# An antibody Fv against a Pseudomonas histidine kinase

Our target was a histidine kinase from Pseudomonas, and the sequence we used may represent just one domain of it.

Target sequence: MTDVVSSAAVTTVLVVEDDPVLRSLATEVFEMEGYAVQSFDTADAAWCWFEADPLPPDLLFTDVRMPGQLDGLALAKQVRQRFPQLPILVSSGYTGQQYAEREDRALFLPKPWTIDQLLKACGQLGV

Starting antibody Fv: VH: QVQLQESGPGLVKPSQTLSLTCSFSGFSLLAFVYLLGWIRQPSGKGLEWLAYIGFSRKTDYNPSLKSRLTISKDTSKNQVSLKITSVTAADTAVYFCARIVDARKIYWGQGTLVTVSS VL: DIQMTQSTSSLSASVGDRVTITCRASQRISNSLAWYQQKPGKAVKLLIYYTNNLDSGVPSRFSGSGSGTDYTLTISSLQQEDFATYFCQQSKELPFTFGQGTKLEIK

Folding the sequences together gives this model.
């Protein structure tokens, strides 16, 4: 009996968000659009995942303020060093805006965001 | 200003289906991200969440009641509905609809009393 | 699901007293805890979110504290209008869950 091996290349989004309501909603929106979602509730956990040298996602969507040693901006900086071309979408207040203004392939999405705003930002990043 | 108003039958006979509706005003269900749901409080008892529904109509139910619960939303009417089948006296409670935009707090309606009695 | 426990179901006190109500979570909740007040026939009122942040319009005699699994609500000088039932609620993960409530009664 021959096993069927299937593989599919799908657009993958990494969602890093400590708010369980917003993490669940972002996951819902991306999955409805056909993306595969990997999510974490801390930047520390997300960075541990990146350190294991995975296939990189097609988008990093991260909040700024989260419990732990890393915040979302520190995560974004470390990820950029390893993946220079990875689109990054930063959600939260003023400091996320300054990051997005200085970084190629990065955008700022203020809270609260609508689904249309999230999807427009992804489109602007080429995702 | 967002307001939540529950509407229900007041009295339901045992074994029947209890139907509740929550109407929202001051805001569209299409404009911002929400979790919408139902919480109840039996007389003299604590609060018990029942169900919530997300943007994609993804639902989550209290496991102890899941087989009897159905939550749905009608975005054109700005309404969320809950049905509880096969009701008994244990389902007598004040029922609240709830709006959750993030993890900080729950926004509550005024509540509607439903009594299950023959 | 994260279980929330308020071990005291009823507490008697007098106007002017300092009152402390406790709440314990079945696991660490990273200060993601809210306190609510409920009077008979009235809407549930948020007092405190994220352990120690007073909601708008809540009198400063209310305060919250705690960390890890153990949290408290304190009323520094009890007023006549404060006799009510108080619930804690965790907001660390869905589904949000509630304590059983502590009824504060006139002594």
């Amino acid at each position: 009996m021959t096993d069927v091996v299937s593989s599919a290349a799908v657009t993958t989004v990494l969602v890093v968000e400590d708010d369980p309501v917003l993490r669940s909603l972002a996951t819902e929106v991306f999955e409805m659009e056909g993306y595969a979602v990997q999510s974490f509730d801390t930047a520390d956990a997300a960075w541990c995942w990146f350190e294991a040298d995975p296939l990189p996602p097609d988008l990093l969507f991260t909040d700024v303020r989260m419990p732990g040693q890393l915040d979302g901006l520190a995560l974004a900086k470390q990820v950029r060093q390893r993946f220079p071309q990875l689109p990054i979408l930063v959600s939260s207040g003023y400091t996320g805006q300054q990051y997005a203004e200085r970084e190629d392939r990065a955008l700022f999405l203020p809270k609260p965001w609508t689904i249309d705003q999230l999807l427009k930002a992804c489109g602007q990043l080429g995702v | 200003q967002v307001q939540l108003q529950e509407s229900g039958p007041g009295l339901v006979k045992p074994s029947q289906t209890l139907s509740l509706t929550c109407s929202f005003s001051g805001f569209s269900l299409l404009a911002f991200v929400y979790l919408l749901g139902w919480i109840r409080q039996p007389s003299g008892k604590g609060l018990e969440w029942l169900a919530y529904i997300g943007f994609s109509r993804k639902t989550d139910y209290n496991p102890s009641l899941k087989s009897r619960l159905t939550i749905s939303k009608d975005t054109s009417k700005n309404q969320v509905s809950l049905k509880i089948t096969s009701v008994t006296a244990a389902d007598t409670a004040v029922y609240f609809c709830a709006r959750i935009v993030d993890a900080r707090k729950i926004y509550w309606g005024q509540g509607t009393l439903v009594t299950v009695s023959s | 699901d994260i279980q929330m426990t308020q071990s005291t179901s009823s507490l008697s006190a007098s106007v002017g007293d300092r009152v402390t109500i406790t709440c314990r979570a079945s696991q660490r909740i990273s200060n993601s805890l809210a306190w609510y007040q409920q009077k008979p026939g009235k809407a549930v009122k948020l007092l405190i979110y994220y352990t120690n942040n007073l909601d708008s319009g809540v009198p400063s005699r209310f305060s919250g504290s705690g960390s890890g699994t153990d949290y408290t609500l304190t009323i520094s000088s009890l007023q006549q209008e404060d006799f009510a039932t108080y619930f804690c609620q965790q907001s660390k993960e869905l589904p949000f869950t509630f304590g059983q409530g502590t009824k504060l009664e006139i002594k």

The site centred on a target helix running from P20 to M32, which offered the hydrophobic side chains of V21, L22, L25 and M32 along with the acidic E28. Around it lay the loop residues D19 and D41 and the stretch from P112 to I115.

I will mark antibody residues HC for the heavy chain and LC for the light chain, so any residue without a prefix belongs to the target. Numbering is sequential along each chain and follows no antibody scheme. Every structure and binding outcome here was predicted by computer, and none was measured. A script chose the mutations, and each mutant was built on and compared with the best design so far, which I will call the reference.

## CDR-H3 and CDR-H2 along the helix

We began with HC A103->V, in CDR-H3. The alanine made a backbone hydrogen bond to D19 and rested against P20. Computed binding went down sharply, and the starting design remained the reference. The mutant could not be placed on the target with confidence, so there were no new contacts to read. My inference is that a backbone held so close to D19 left little room for a branched side chain.

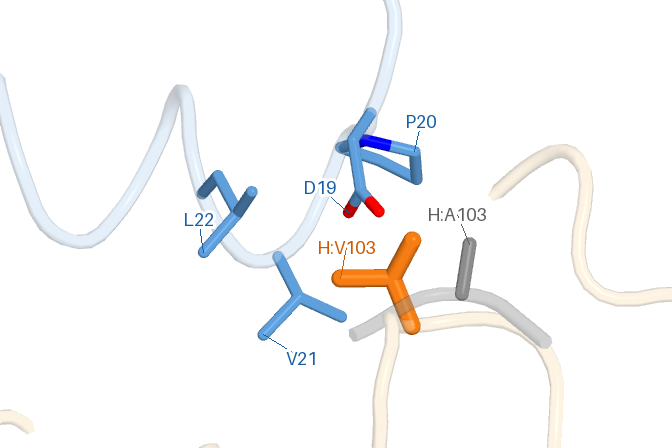
HC A103->V is laid onto the reference pose near D19, P20, V21 and L22, with the old side chain in gray, the new one in orange and target residues in blue. Here and below, any dashes link polar atoms that lie close in one sampled model; the text goes by what most predictions agree on, which may be fewer bonds.

Over in CDR-H2 came HC S56->N. This serine hydrogen-bonded to E28 through both backbone and side chain, and it lay against E28 and M32. Predicted affinity was lower, so the serine stayed. No dependable binding geometry emerged for the mutant. Asparagine can also form hydrogen bonds, but its amide is larger and reaches farther than a hydroxyl, which may have spoiled the fit to E28.

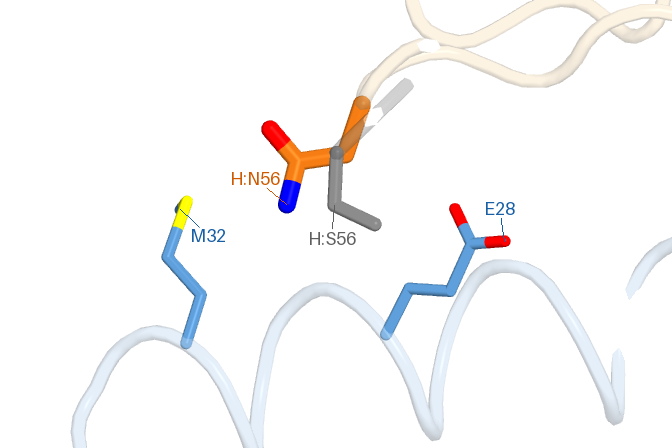
HC S56->N is shown with target residues E28 and M32.

Back in CDR-H3, HC K105->R exchanged one positive side chain for another, at a position with no steady contact with the target. The mutant scored far below the reference and was dropped. Its placement was uncertain, and the contacts did not explain the loss. An effect on the shape of the loop is possible, but that is only a guess.

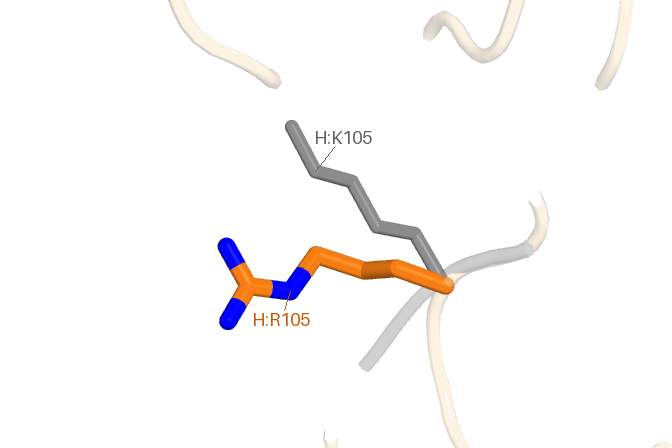
HC K105->R is laid onto the reference pose, with no target residue near enough to be drawn.

## CDR-L3 and the heavy-chain loops around the helix

On the light chain, LC E93->D shortened an acidic side chain in CDR-L3 that only grazed P20. Computed binding was essentially unchanged, and the reference kept its glutamate. The aspartate brushed P20 and R23, while HC D102 picked up packing against L22. This position probably sat far enough toward the rim for either acid to serve.

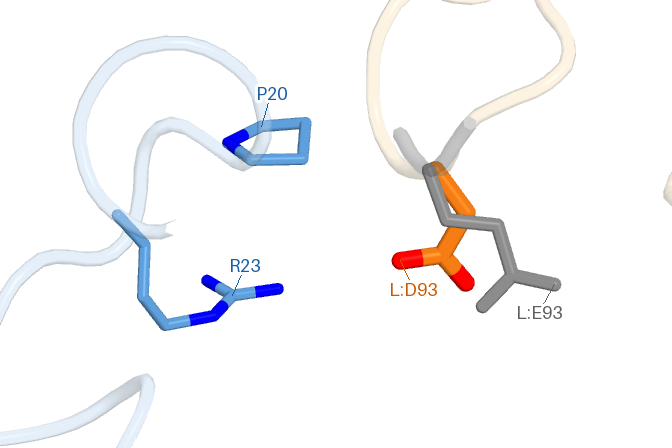
LC E93->D is shown with target residues P20 and R23.

Now consider HC F55->E, in CDR-H2, where the phenylalanine ring lay against L25, M32 and I115. Predicted affinity was far lower, and the mutation was discarded. The prediction gave no reliable complex, but the chemistry suggests a reason. Those target residues formed a nonpolar patch, and a glutamate would cover less of it while giving up water around its charge. The nearby E28 could have added repulsion.

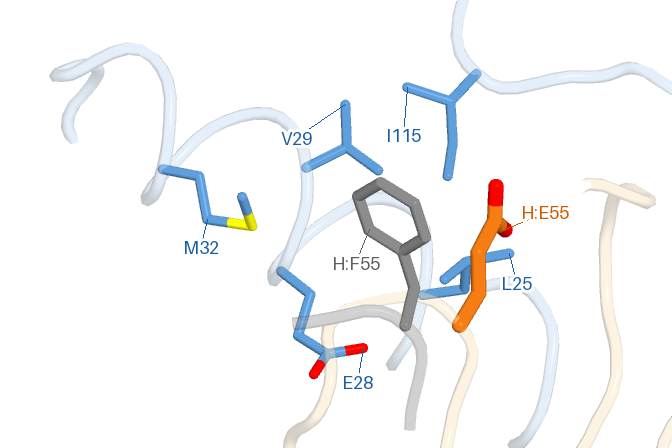
HC F55->E is laid onto the reference pose among target residues L25, E28, V29, M32 and I115.

HC D102->F went from acid to aromatic, this time in CDR-H3. The aspartate sat close to D19, one negative charge beside another. Here computed binding fell a long way, leaving the reference as it was. The mutant had no well-defined position on the target. Removing the like charge was evidently not sufficient, and I suspect the ring was too bulky for the space near D19 and L22.

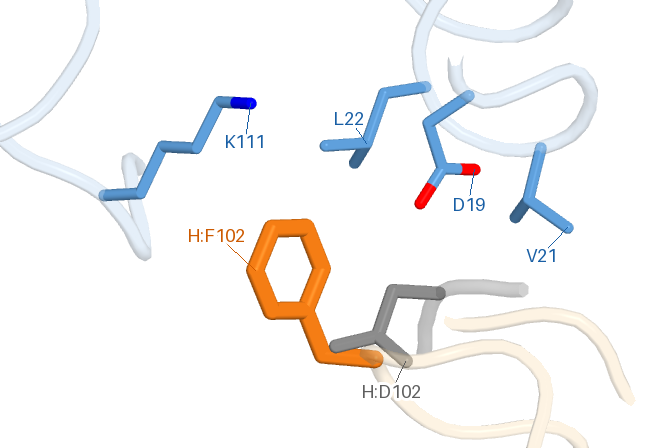
HC D102->F is laid onto the reference pose near target residues D19, V21, L22 and K111.

In CDR-L3, LC L94->V altered a leucine that packed against P20 and V21 at the start of the helix. This mutant scored below the reference, so the leucine was retained. Its contacts could not be assigned with any confidence. Valine is also hydrophobic, but it is shorter and branches closer to the backbone, so it may have failed to reach the surface that leucine covered.

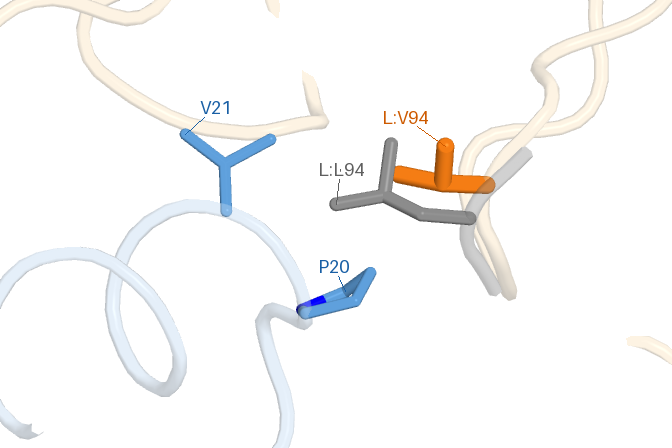
LC L94->V is shown with target residues P20 and V21.

## CDR-H3 beside D19 and L22

With HC D102->S, we returned to the aspartate that sat near the like charge of D19. Predicted affinity was higher, and this mutant became the reference. The serine packed against L22, although HC L35 lost its packing on V21 and HC A103 lost its packing on P20. Serine and phenylalanine both removed the charge, so the likely difference was size: serine could relieve the repulsion while still fitting a confined, partly polar space.

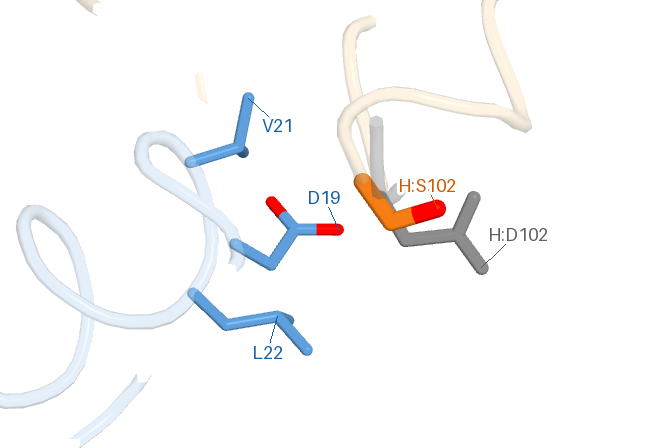
HC D102->S is shown with target residues D19, V21 and L22.

On that background came HC A103->L. The alanine now held the target through its backbone hydrogen bond to D19. The mutation was expected to hurt binding badly and was not carried forward. No trustworthy pose was found for it. Valine and leucine had both fared poorly here despite their different shapes, which suggested that this part of the loop needed a very small side chain to approach D19.

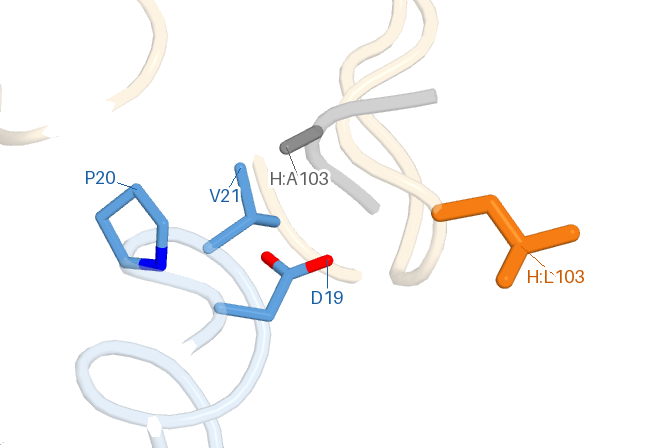
HC A103->L is laid onto the reference pose near target residues D19, P20 and V21.

HC S102->V replaced the serine that rested on L22 with a branched, nonpolar residue. Computed binding dropped steeply, and the serine stayed. How the mutant sat on the target was unresolved. A leucine neighbour might seem to invite valine, but the extra width near the backbone, or the loss of the hydroxyl beside D19, may have outweighed any hydrophobic gain.

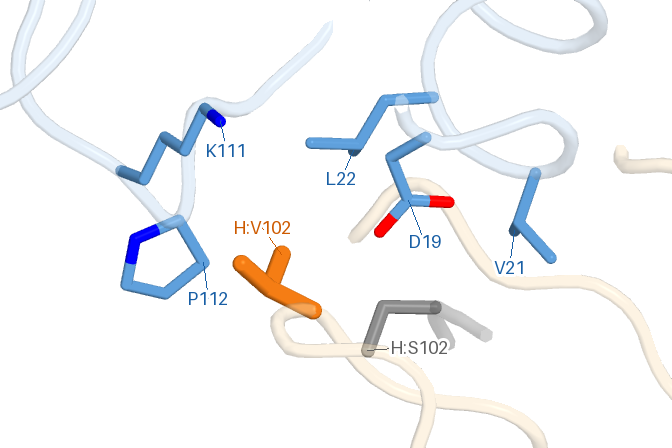
HC S102->V is shown with target residues D19, V21, L22, K111 and P112.

What about HC S102->R, which put a long, positive side chain in place of that same serine against L22? It scored far below the reference and was set aside. There was no convincing model of the complex, and so no evidence of a salt bridge to D19. Arginine was probably too large, and the target's K111 may also have opposed its charge. Of the residues tried here, the predictions preferred the smallest, which was polar but neutral.

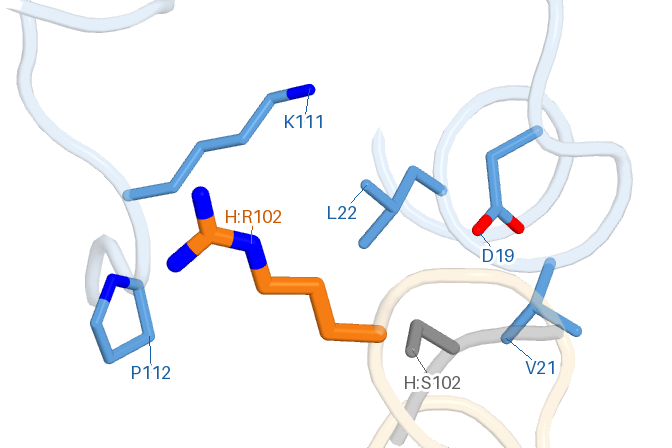
HC S102->R is laid onto the reference pose near target residues D19, V21, L22, K111 and P112.

## CDR-H3 and CDR-H1 near L25

One step back along the loop, HC V101->T swapped a methyl group for a hydroxyl while keeping nearly the same shape. The valine made only glancing contact with V21, L22 and L25. Predicted affinity came out much lower, and the reference did not change. The mutant's binding mode was uncertain, and such light contacts offered no explanation for so large an effect.

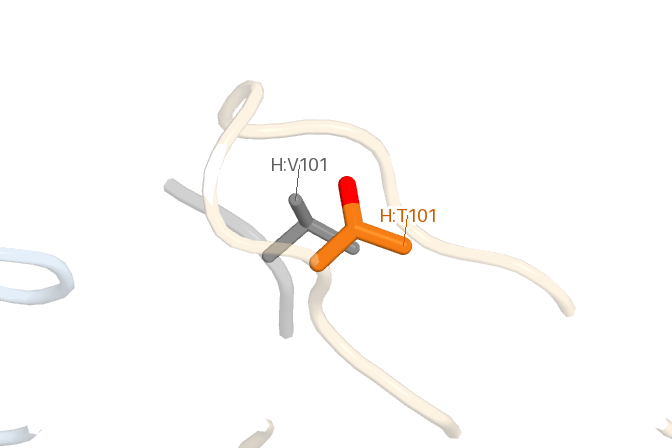
HC V101->T is shown, with no target residue near enough to be drawn.

In CDR-H1, HC Y34->R replaced a tyrosine that just brushed L25. Computed binding went down by a wide margin, so the tyrosine was kept. The prediction did not settle on a pose, and direct contact with the target again explained little. The ring may have supported its neighbours in the loop, such as HC F32 and HC V33, in a way that a flexible, charged arginine could not.

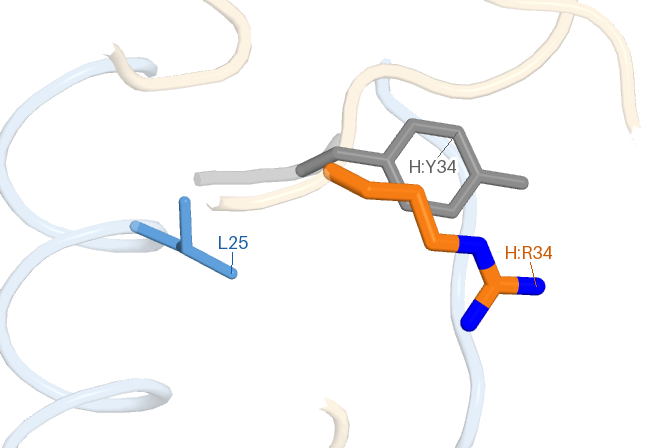
HC Y34->R is laid onto the reference pose beside target residue L25.

HC V101->E put an acid in place of the valine that skimmed V21, L22 and L25. This mutant scored far above the reference and took its place. The glutamate touched the same residues just as lightly, and the gains appeared in CDR-H1: HC F32 added packing against P112 and W113, and HC L35 recovered its contact with V21.

Polarity alone could not be the reason, since threonine had lowered computed binding. Perhaps glutamate's length or charge settled the heavy-chain loops into an arrangement that packed better, but its own contacts did not show how.

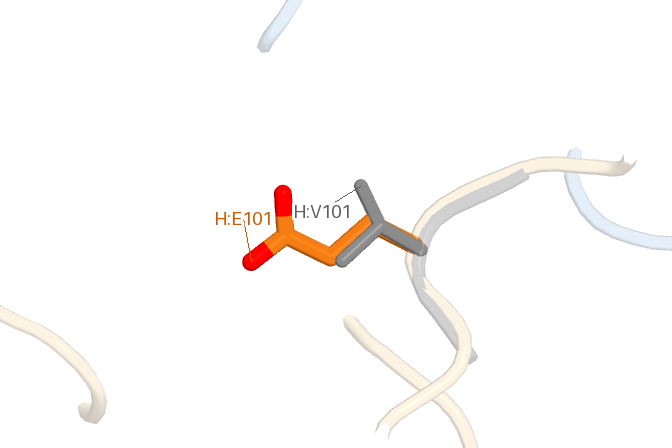
HC V101->E is shown, with no target residue near enough to be drawn.

## The interface as a whole

The best design overall carried HC D102->S and HC V101->E. Its predicted affinity was far higher than that of the starting Fv, and its interface was modelled with confidence.

Final design: VH: QVQLQESGPGLVKPSQTLSLTCSFSGFSLLAFVYLLGWIRQPSGKGLEWLAYIGFSRKTDYNPSLKSRLTISKDTSKNQVSLKITSVTAADTAVYFCARIESARKIYWGQGTLVTVSS VL: DIQMTQSTSSLSASVGDRVTITCRASQRISNSLAWYQQKPGKAVKLLIYYTNNLDSGVPSRFSGSGSGTDYTLTISSLQQEDFATYFCQQSKELPFTFGQGTKLEIK

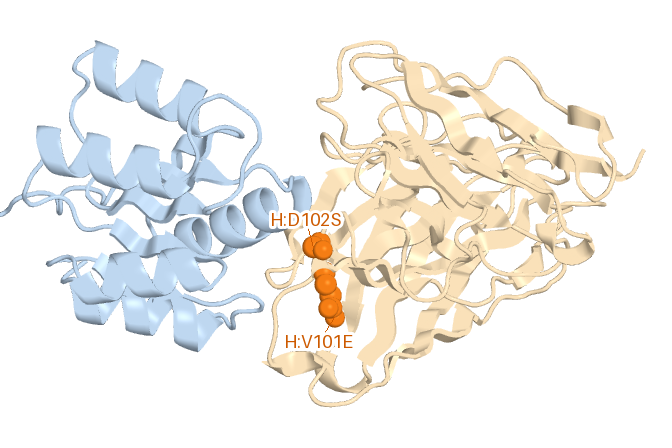
The whole final complex is shown with the target in pale blue, the binder in pale orange and the side chains that differ from the start as orange spheres.

So what did this target want from a binder? The predictions favored hydrophobic cover along the helix and the stretch beside it. In the final model, HC F32 lay on P112, W113 and T114, HC V33 on L25, W113 and I115, and the aromatic HC F55 on E28, M32 and I115. HC L35 and HC I100 met V21, while LC L94 and LC F96 covered both P20 and V21. Of these, only HC F55 and LC L94 were varied, so the case for the others rested on modelled contacts alone.

Around that core, the predictions favored small residues near the target's acids: serine at HC 56 to hydrogen-bond with E28, alanine at HC 103 with its backbone bonded to D19, and neutral serine at HC 102 against L22. LC K92 supplied a salt bridge to D41, though its contribution was never tested. Glutamate at HC 101, tyrosine at HC 34 and lysine at HC 105 were also preferred, despite little or no direct contact.

The changes to avoid, by these predictions, were a charge facing the nonpolar patch at HC 55, a shorter side chain at LC 94, threonine at HC 101, arginine at HC 34 or HC 105, and added bulk at HC 56 or, above all, at HC 102 and HC 103 beside D19.